Target: ATP-dependent Clp protease adapter protein ClpS, from Pseudomonadota: MSTSSQNDLLLAPSAQKSDVAQPDLFEVVLHNDDYTTMDFVIEVICRFFYQTAEVAEKLMLKVHFEGSAVVGIFPRDIAETKARQVIAYAREKGHPLMCSIRPQ
Starting binder, a nanobody, with residues numbered in sequence from the first: QVQLQESGGGLVQAGGSLRLSCAASGQTFSIYYVGWFRQAPGKEREFVALINWKNGNPYYADSVQGRFTISRDNAETTVYLQMNSLKPEDTAVYYCAAKLPREELPLSPFDYWGQGTQVTVSS

The two are predicted to dock like this:
Amino acid sequence: MSTSSQNDLLLAPSAQKSDVAQPDLFEVVLHNDDYTTMDFVIEVICRFFYQTAEVAEKLMLKVHFEGSAVVGIFPRDIAETKARQVIAYAREKGHPLMCSIRPQ
Amino acid sequence: QVQLQESGGGLVQAGGSLRLSCAASGQTFSIYYVGWFRQAPGKEREFVALINWKNGNPYYADSVQGRFTISRDNAETTVYLQMNSLKPEDTAVYYCAAKLPREELPLSPFDYWGQGTQVTVSS
Repeated sequence: MSTSSQNDLLLAPSAQKSDVAQPDLFEVVLHNDDYTTMDFVIEVICRFFYQTAEVAEKLMLKVHFEGSAVVGIFPRDIAETKARQVIAYAREKGHPLMCSIRPQ
Repeated sequence: QVQLQESGGGLVQAGGSLRLSCAASGQTFSIYYVGWFRQAPGKEREFVALINWKNGNPYYADSVQGRFTISRDNAETTVYLQMNSLKPEDTAVYYCAAKLPREELPLSPFDYWGQGTQVTVSS
């Protein structure tokens, strides 16, 4: 039972909110373009989002046919880092692949 | 070269079923994907379903998920589209198409196309 009356001798009871708010989750989204190859999209999904090749193929096809696909869901800091890593890797390899984040 | 021939189209009542076939011939060992697309009058061609030629894994457009099933025979020369719970909105010419190795091509349209088979779903 949670209570707001915890005294000075205990751990900081102000967190009675002892229920911890869930972290805000962000979707990492890959976007279709006319130049990035299918194999490169699969590689990115496997490398940065740790999906199997089978799942990566399905996500790549969703990007291709539907314009975009969510490839991972993470807390904001991690989602931001993943998106930056994907963009940097794509540019290093000569692909215009775009990656963004958005609140779930 | 790959040649594709569709069959199995026809007229069916809403709620009914049809099975389309796509017979592939020629240099079929080069195929990576086979898919079905459809085009209704006055509309752009849209993706329906595809199958990875080598491993048999399917992928579907959201509009047909759960109603349509793509498969292939054991000889890997014919691809089927089983269409169940058909709706008037499924009325279209259905095309079979093949995509060759993806690693040398950008994200691009399929390389070979059949002539199409008409599917008409009456209410």
Everything here is computed: a structure prediction model supplies the poses, and its interface score, not a lab assay, decides each outcome.

## Step 1: Tyr32, Tyr59 and Leu105

The starting design is the first reference. What happens with glutamate in place of Tyr32 in the first binding loop (CDR1), glutamine in place of Tyr59 in the second (CDR2), and serine in place of Leu105 in the third (CDR3)?

Prediction: the trio ranks far lower, and the reference stays. There, Tyr59 rests against the target's Leu61, Lys62 and Phe65 and hydrogen-bonds to its Glu66, while Tyr32 only grazes the target's Glu57 and Leu105 its Thr37. With the swaps, the model finds no placement it trusts, so there are no new contacts to read. One likely factor is the negative charge Glu32 brings near Glu57.

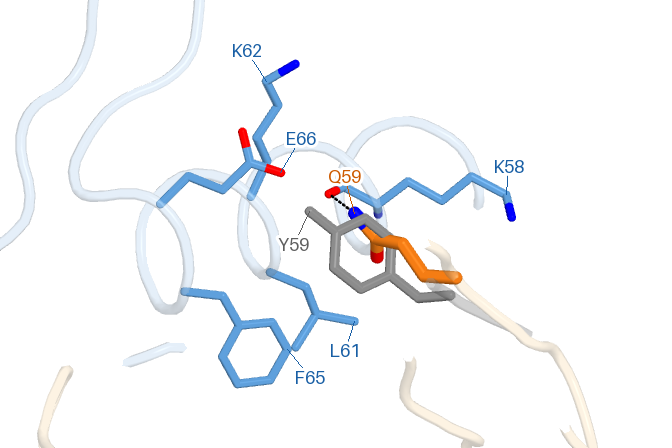
Glutamine (orange) in place of the binder's Tyr59 (gray), with the target's Lys58, Leu61, Lys62, Phe65 and Glu66 in blue. Only one of the repeated predictions is pictured each time, with dashes for its possible hydrogen bonds; the description keeps to bonds found in a majority of the models.

## Step 2: Tyr33, Tyr59 and Phe110

What if threonine goes in place of Tyr33 in CDR1, phenylalanine in place of Tyr59, and leucine in place of Phe110 in CDR3?

Prediction: far weaker binding, so nothing is carried forward. In the reference, Tyr33 hydrogen-bonds to the target's Glu57 and touches its Leu61, and Phe110 sits against its Phe65. Again the model cannot settle the complex. Phenylalanine keeps Tyr59's ring but loses the hydroxyl, which may be part of the problem.

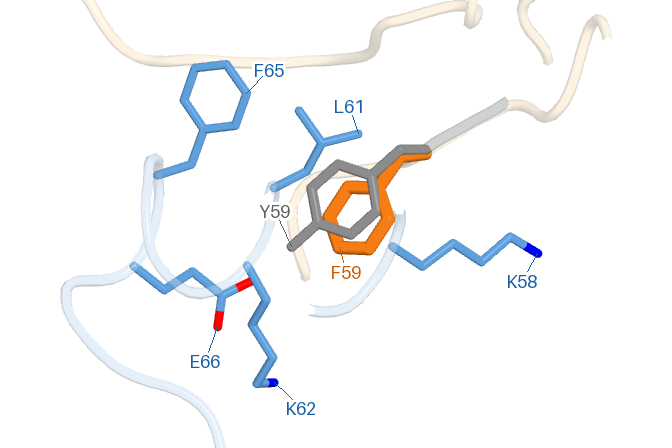
Phenylalanine in place of the binder's Tyr59, laid onto the earlier design's pose, near the target's Leu61, Lys62, Phe65 and Glu66.

## Step 3: Asn52, Asn55 and Glu103

Can the binder take aspartate in place of Asn52 and leucine in place of Asn55, both in CDR2, along with arginine in place of Glu103 in CDR3?

Prediction: this set ranks far lower, and the reference holds. Asn52 hydrogen-bonds to the target's Glu57, which Asn55 just brushes. Aspartate at 52 probably sets one negative charge against another. Arginine at 103 looks sensible on paper, since Glu103 lies near the target's like-charged Asp39, but it does not rescue the set, and the model offers no reliable pose to show why.

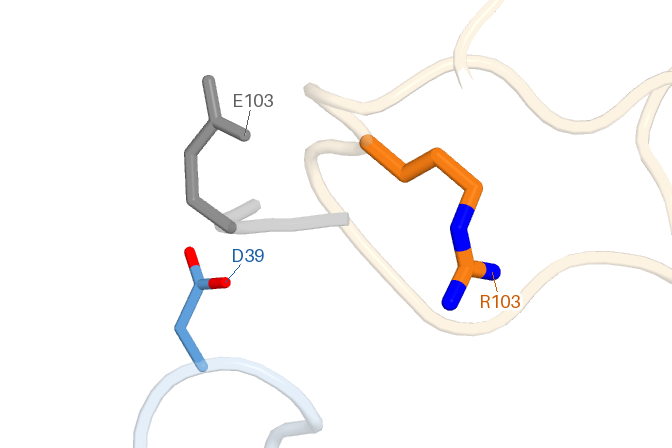
Arginine in place of the binder's Glu103, laid onto the earlier design's pose, near the target's Asp39.

## Step 4: Glu104, Pro106 and Leu107

Three CDR3 swaps come together: serine in place of Glu104, isoleucine in place of Pro106, and glycine in place of Leu107. Do they help?

Prediction: the design ranks higher and becomes the reference, with all three swaps kept. Pro106 rested only against the target's Tyr35. Ile106 reaches Asp33, Thr36, Met38, Val41, Met60, Val63 and His64, and its backbone hydrogen-bonds to Thr36 and His64. Gly107 gives up leucine's side-chain contacts, but its backbone bonds to the target's Asn32 and Asp33, while Ser104's backbone bonds to Met38. A greasy isoleucine plausibly suits Val41, Met60 and Val63, though the swaps' shares cannot be separated.

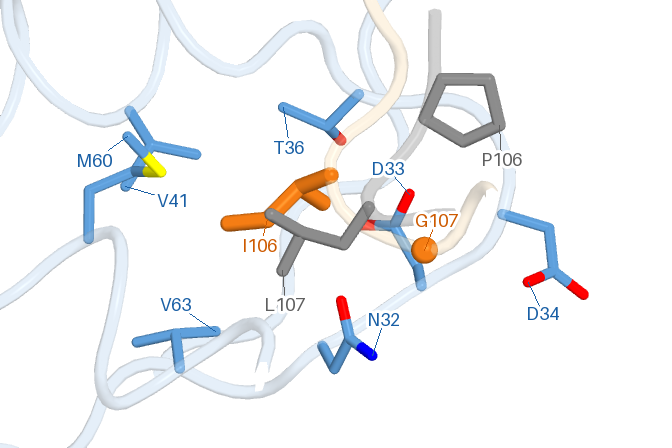
Isoleucine in place of the binder's Pro106 and glycine in place of Leu107, with the old binder laid onto the new pose, near the target's Asn32, Asp33, Thr36, Val41, Met60 and Val63.

## Step 5: Asn52 and Lys99

Does the new reference tolerate alanine in place of Asn52 and asparagine in place of Lys99, at the start of CDR3?

Prediction: it ranks lower, and neither swap is kept. Ala52 merely skims the target's Glu57, where Asn52 made a hydrogen bond; alanine's side chain cannot form one, a likely part of the cost. Asn99 loses most of Lys99's contact with the target's Met38, and Ile106 also lets go of that methionine.

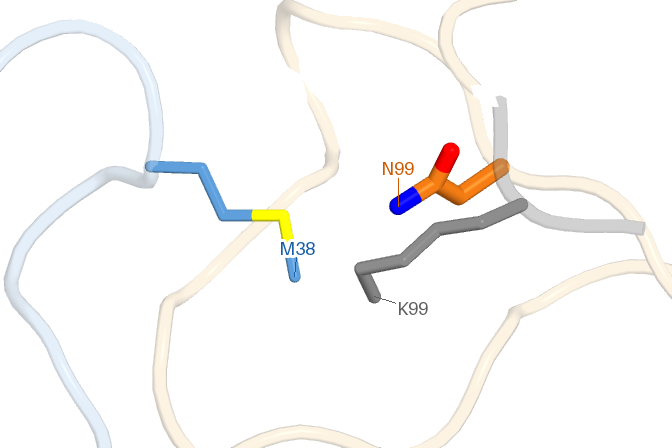
Asparagine in place of the binder's Lys99, near the target's Met38.

## Step 6: Lys99, Glu103 and Leu105

What about glycine in place of Lys99, asparagine in place of Glu103, and proline in place of Leu105?

Prediction: binding is far stronger, and all three swaps enter the reference. Gly99 leaves the target's Met38 altogether, but neighboring Leu100 now rests against it. Arg102 gains a backbone hydrogen bond with the target's Asp39 and touches its Ile42. Pro105 keeps Asp34 and Tyr35 but drops Thr37. The contacts show CDR3 resettling; they do not show which swap matters most.

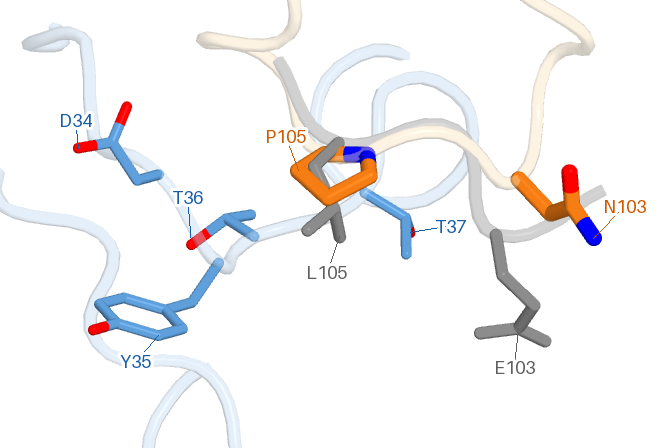
Proline in place of the binder's Leu105 and asparagine in place of Glu103, near the target's Asp34, Tyr35, Thr36 and Thr37.

## Step 7: Asn57, Leu100 and Ile106

Is there room for lysine in place of Asn57 in CDR2, tyrosine in place of Leu100, and asparagine in place of Ile106?

Prediction: the trio ranks far lower, and the reference is unchanged. Lys57 does form a salt bridge with the target's Glu54. But Tyr100 loses Met38, and Asn106 keeps only glancing contact with Asp34 and Tyr35, giving up isoleucine's broad contacts and both backbone hydrogen bonds. A polar side chain is probably a poor match for Val41, Met60 and Val63.

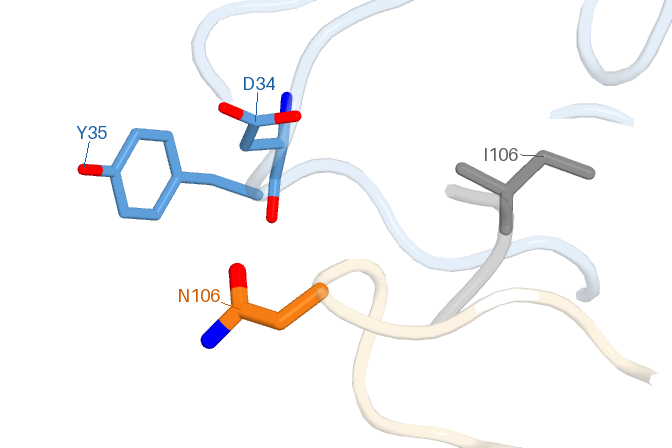
Asparagine in place of the binder's Ile106, with the old binder laid onto the new pose, near the target's Asp34 and Tyr35.

## Step 8: Pro101 and Asn103

Now serine goes in place of Pro101, and glutamate in place of Asn103, restoring the starting residue there. What changes?

Prediction: the pair ranks higher, and both swaps join the reference. Little moves at the interface. Ser101 grazes the target's Met38 as Pro101 did, Glu103 stays lightly against Thr37, and Pro105 keeps Tyr35 but loses Asp34. These contacts do not explain the gain.

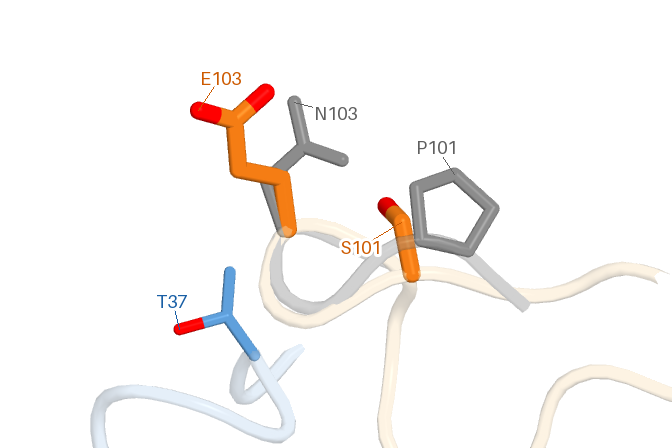
Glutamate in place of the binder's Asn103 and serine in place of Pro101, near the target's Thr37.

## Step 9: Tyr33 and Gly107

Could more aromatic surface help, with phenylalanine in place of both Tyr33 and Gly107?

Prediction: far weaker binding, and both swaps are dropped. Phe33 still touches the target's Glu57 and Leu61 and adds Met60, but tyrosine's hydrogen bond to Glu57 is gone, even as nearby Tyr32 gains one. Phe107 rests against Asp34 and loses glycine's backbone bonds to Asn32 and Asp33. A large side chain probably crowds this spot.

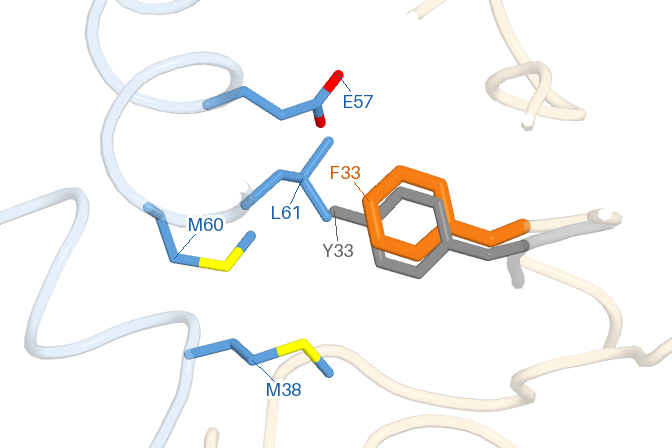
Phenylalanine in place of the binder's Tyr33, near the target's Met38, Glu57, Met60 and Leu61.

## Step 10: Pro105 and Ser108

What if leucine returns in place of Pro105, with alanine in place of Ser108, also in CDR3?

Prediction: the pair ranks far lower, so the reference keeps proline and serine. Locally this is puzzling: Leu105 touches the target's Asp34 as well as Tyr35, and Ala108 still skims His64. Farther along the loop, Leu100 loses Met38, and Ile106 loses Asn32 and Asp33. The contacts leave the size of the drop unexplained.

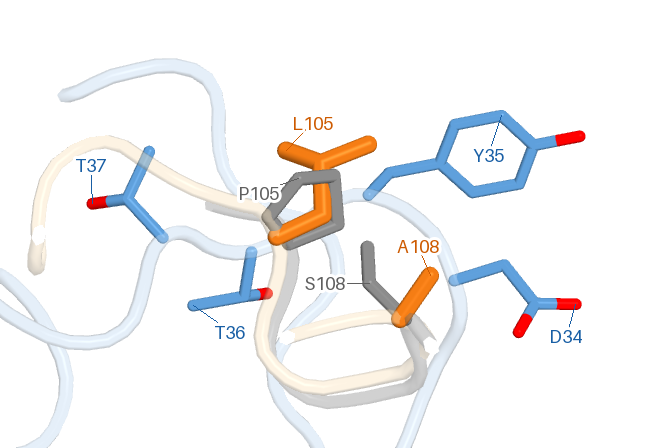
Leucine in place of the binder's Pro105 and alanine in place of Ser108, near the target's Asp34, Tyr35, Thr36 and Thr37.

## Step 11: Pro105 and Ile106

How does histidine in place of Pro105 fare alongside serine in place of Ile106?

Prediction: it ranks far lower, and the reference stands. His105 makes a side-chain hydrogen bond to the backbone of the target's Tyr35 and touches Thr37. Ser106, though, only brushes Asp34, and isoleucine's other contacts and backbone bonds disappear. Serine is likely too small and too polar for the greasy surface that isoleucine covers.

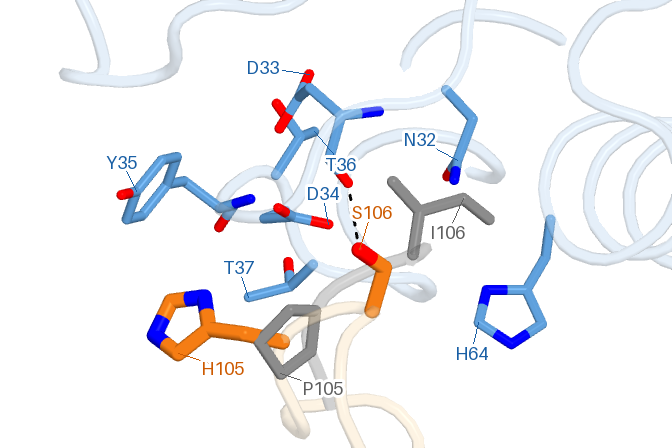
Serine in place of the binder's Ile106 and histidine in place of Pro105, near the target's Asp34, Tyr35, Thr36, Thr37 and His64.

## Step 12: Ser104, Pro105 and Ser108

Would glycine in place of Ser104, tryptophan in place of Pro105, and glutamate in place of Ser108 be an improvement?

Prediction: no, binding is far weaker, and none of the three is kept. Gly104 retains the backbone bond to the target's Met38, and Trp105 covers Asp34 as well as Tyr35. Glu108 loses its light touch on His64, and Glu103 ends up near the like-charged Asp39. That repulsion may contribute, but the contacts do not fully account for the result.

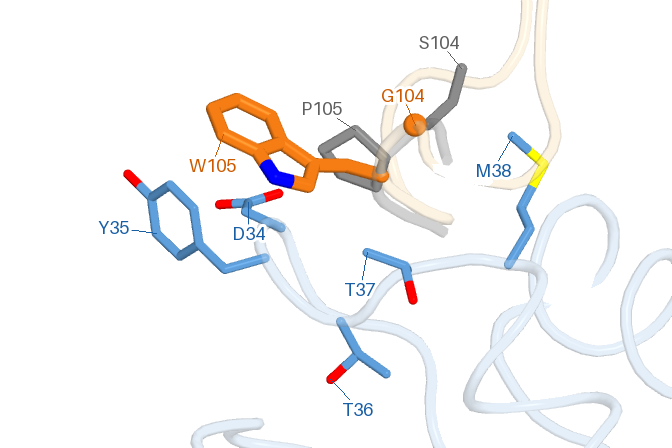
Tryptophan in place of the binder's Pro105 and glycine in place of Ser104, near the target's Asp34, Tyr35, Thr36, Thr37 and Met38.

## Step 13: Leu50, Tyr59 and Pro105

What follows from arginine in place of Leu50 in CDR2, asparagine in place of Tyr59, and tyrosine in place of Pro105?

Prediction: the design ranks far lower, and the reference remains. Leu50 lies against the target's Leu61 and Phe65; Tyr59 now hydrogen-bonds to Glu57 and touches Lys58 and Leu61. With the swaps, the model no longer commits to a pose. A charged arginine facing Leu61 and Phe65 is one plausible cause.

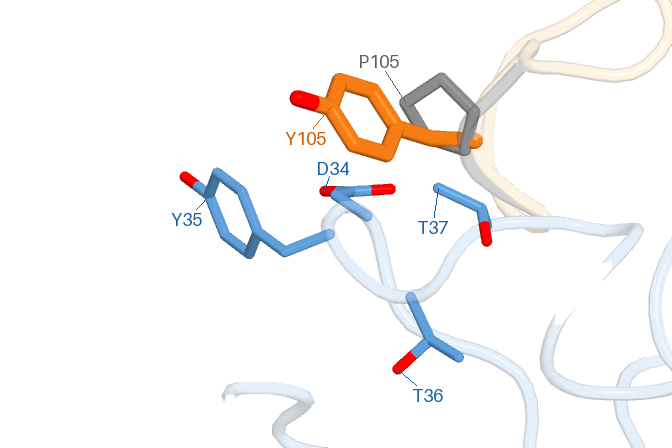
Tyrosine in place of the binder's Pro105, near the target's Asp34, Tyr35, Thr36 and Thr37.

## Step 14: Gly99 and Gly107

Both glycines gain side chains here: lysine in place of Gly99 and leucine in place of Gly107. Does the extra contact pay?

Prediction: it does not; the pair ranks far lower and is set aside. Lys99 recovers the target's Met38, but Leu100 lets it go. Leu107 keeps glycine's backbone bonds to Asn32 and Asp33 and adds side-chain contact with both, plus Asp34. Judged by contacts alone, this should not look so poor, so the cause stays open.

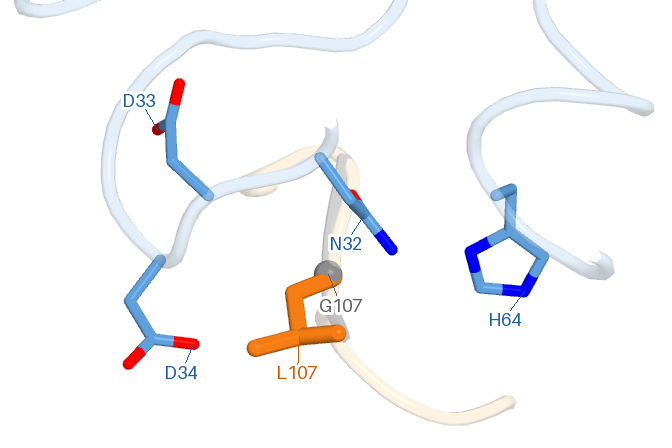
Leucine in place of the binder's Gly107, near the target's Asn32, Asp33, Asp34 and His64.

## Step 15: Tyr33, Ile106 and Gly107

Can phenylalanine in place of Tyr33, tyrosine in place of Ile106, and leucine in place of Gly107 work together?

Prediction: binding is far weaker, and the reference is kept. Tyr106 touches only the target's Tyr35, leaving Val41, Met60 and Val63 behind, perhaps because it is bulkier and more polar than isoleucine. Leu107's backbone bonds to Asp34 instead of Asn32 and Asp33, and Phe33 again lacks the hydrogen bond to Glu57.

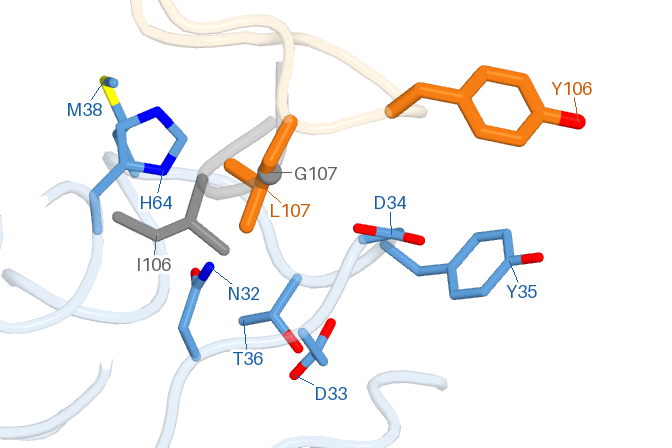
Tyrosine in place of the binder's Ile106 and leucine in place of Gly107, with the old binder laid onto the new pose, near the target's Asp33, Asp34, Tyr35, Thr36 and His64.

## Step 16: Tyr33, Ser101 and Gly107

What do charges do here: arginine in place of Tyr33, glutamate in place of Ser101, and aspartate in place of Gly107?

Prediction: the trio ranks far lower and is not carried forward. The model gives no dependable pose, so only the old contacts can be discussed. Gly107 sits beside the target's Asp33, where a new aspartate would probably be repelled.

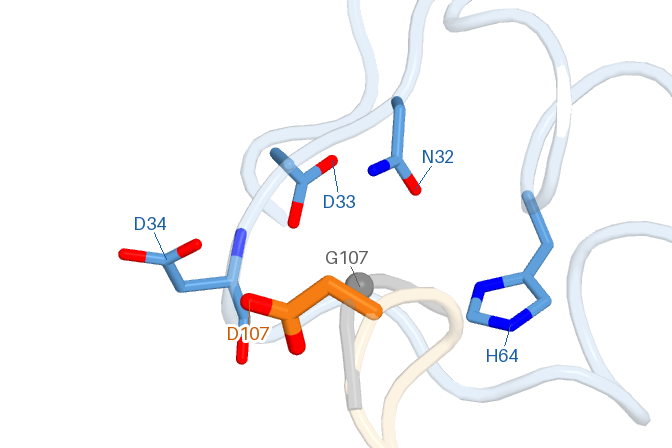
Aspartate in place of the binder's Gly107, near the target's Asn32, Asp33, Asp34 and His64.

## Step 17: Ser101, Ser104 and Ser108

Finally, how about phenylalanine in place of Ser101, leucine in place of Ser104, and glutamine in place of Ser108?

Prediction: far lower again, and the serines stay. Phe101 covers the target's Met38, Asp39 and Ile42, and Leu104 adds contact with Met38 while keeping its backbone bond. Yet Leu50 loses Phe65, Leu100 loses Met38, and Arg102 loses a backbone bond to Met38. The greasy additions may displace contacts that were already working.

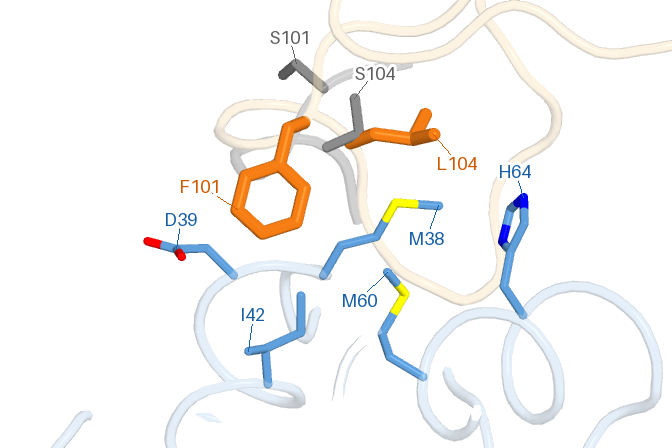
Leucine in place of the binder's Ser104 and phenylalanine in place of Ser101, near the target's Met38, Asp39, Ile42, Met60 and His64.

## The best design

The overall best is the reference set in step 8, which ranks far higher than the start. It carries Gly99, Ser101, Ser104, Pro105, Ile106 and Gly107.

Best design: QVQLQESGGGLVQAGGSLRLSCAASGQTFSIYYVGWFRQAPGKEREFVALINWKNGNPYYADSVQGRFTISRDNAETTVYLQMNSLKPEDTAVYYCAAGLSRESPIGSPFDYWGQGTQVTVSS

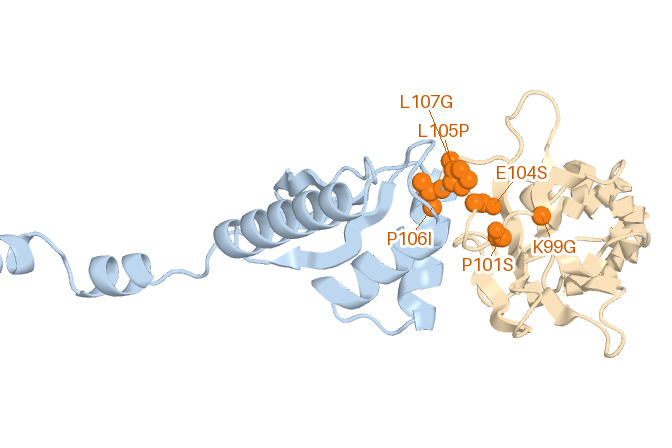
The whole final complex, with the target in pale blue, the binder in pale orange, and the side chains that differ from the start as orange spheres.

## What this target wants from a binder

Every step combined swaps, so lessons about single positions stay tentative. The predictions favor a greasy, mid-sized side chain at 106, where isoleucine meets the target's Val41, Met60 and Val63; asparagine, serine and tyrosine all appear in far weaker sets. Beside it they favor glycine at 107, since sets with phenylalanine, leucine or aspartate there all fall far behind. Proline at 105 also looks preferred, though its contacts do not say why.

Around the target's Glu57, the predictions favor side chains that can hydrogen-bond without adding negative charge: Tyr33, Asn52 and Tyr59. Near Leu61 and Phe65 they favor greasy Leu50 and Phe110. Arg102, never swapped, forms a salt bridge with Asp39 and seems worth keeping.

What to avoid, on these predictions, is acidic residues facing the target's acidic ones, polar residues at 106, and bulk at 107. Extra contact is no guarantee either: several sets gained it and still ranked far lower.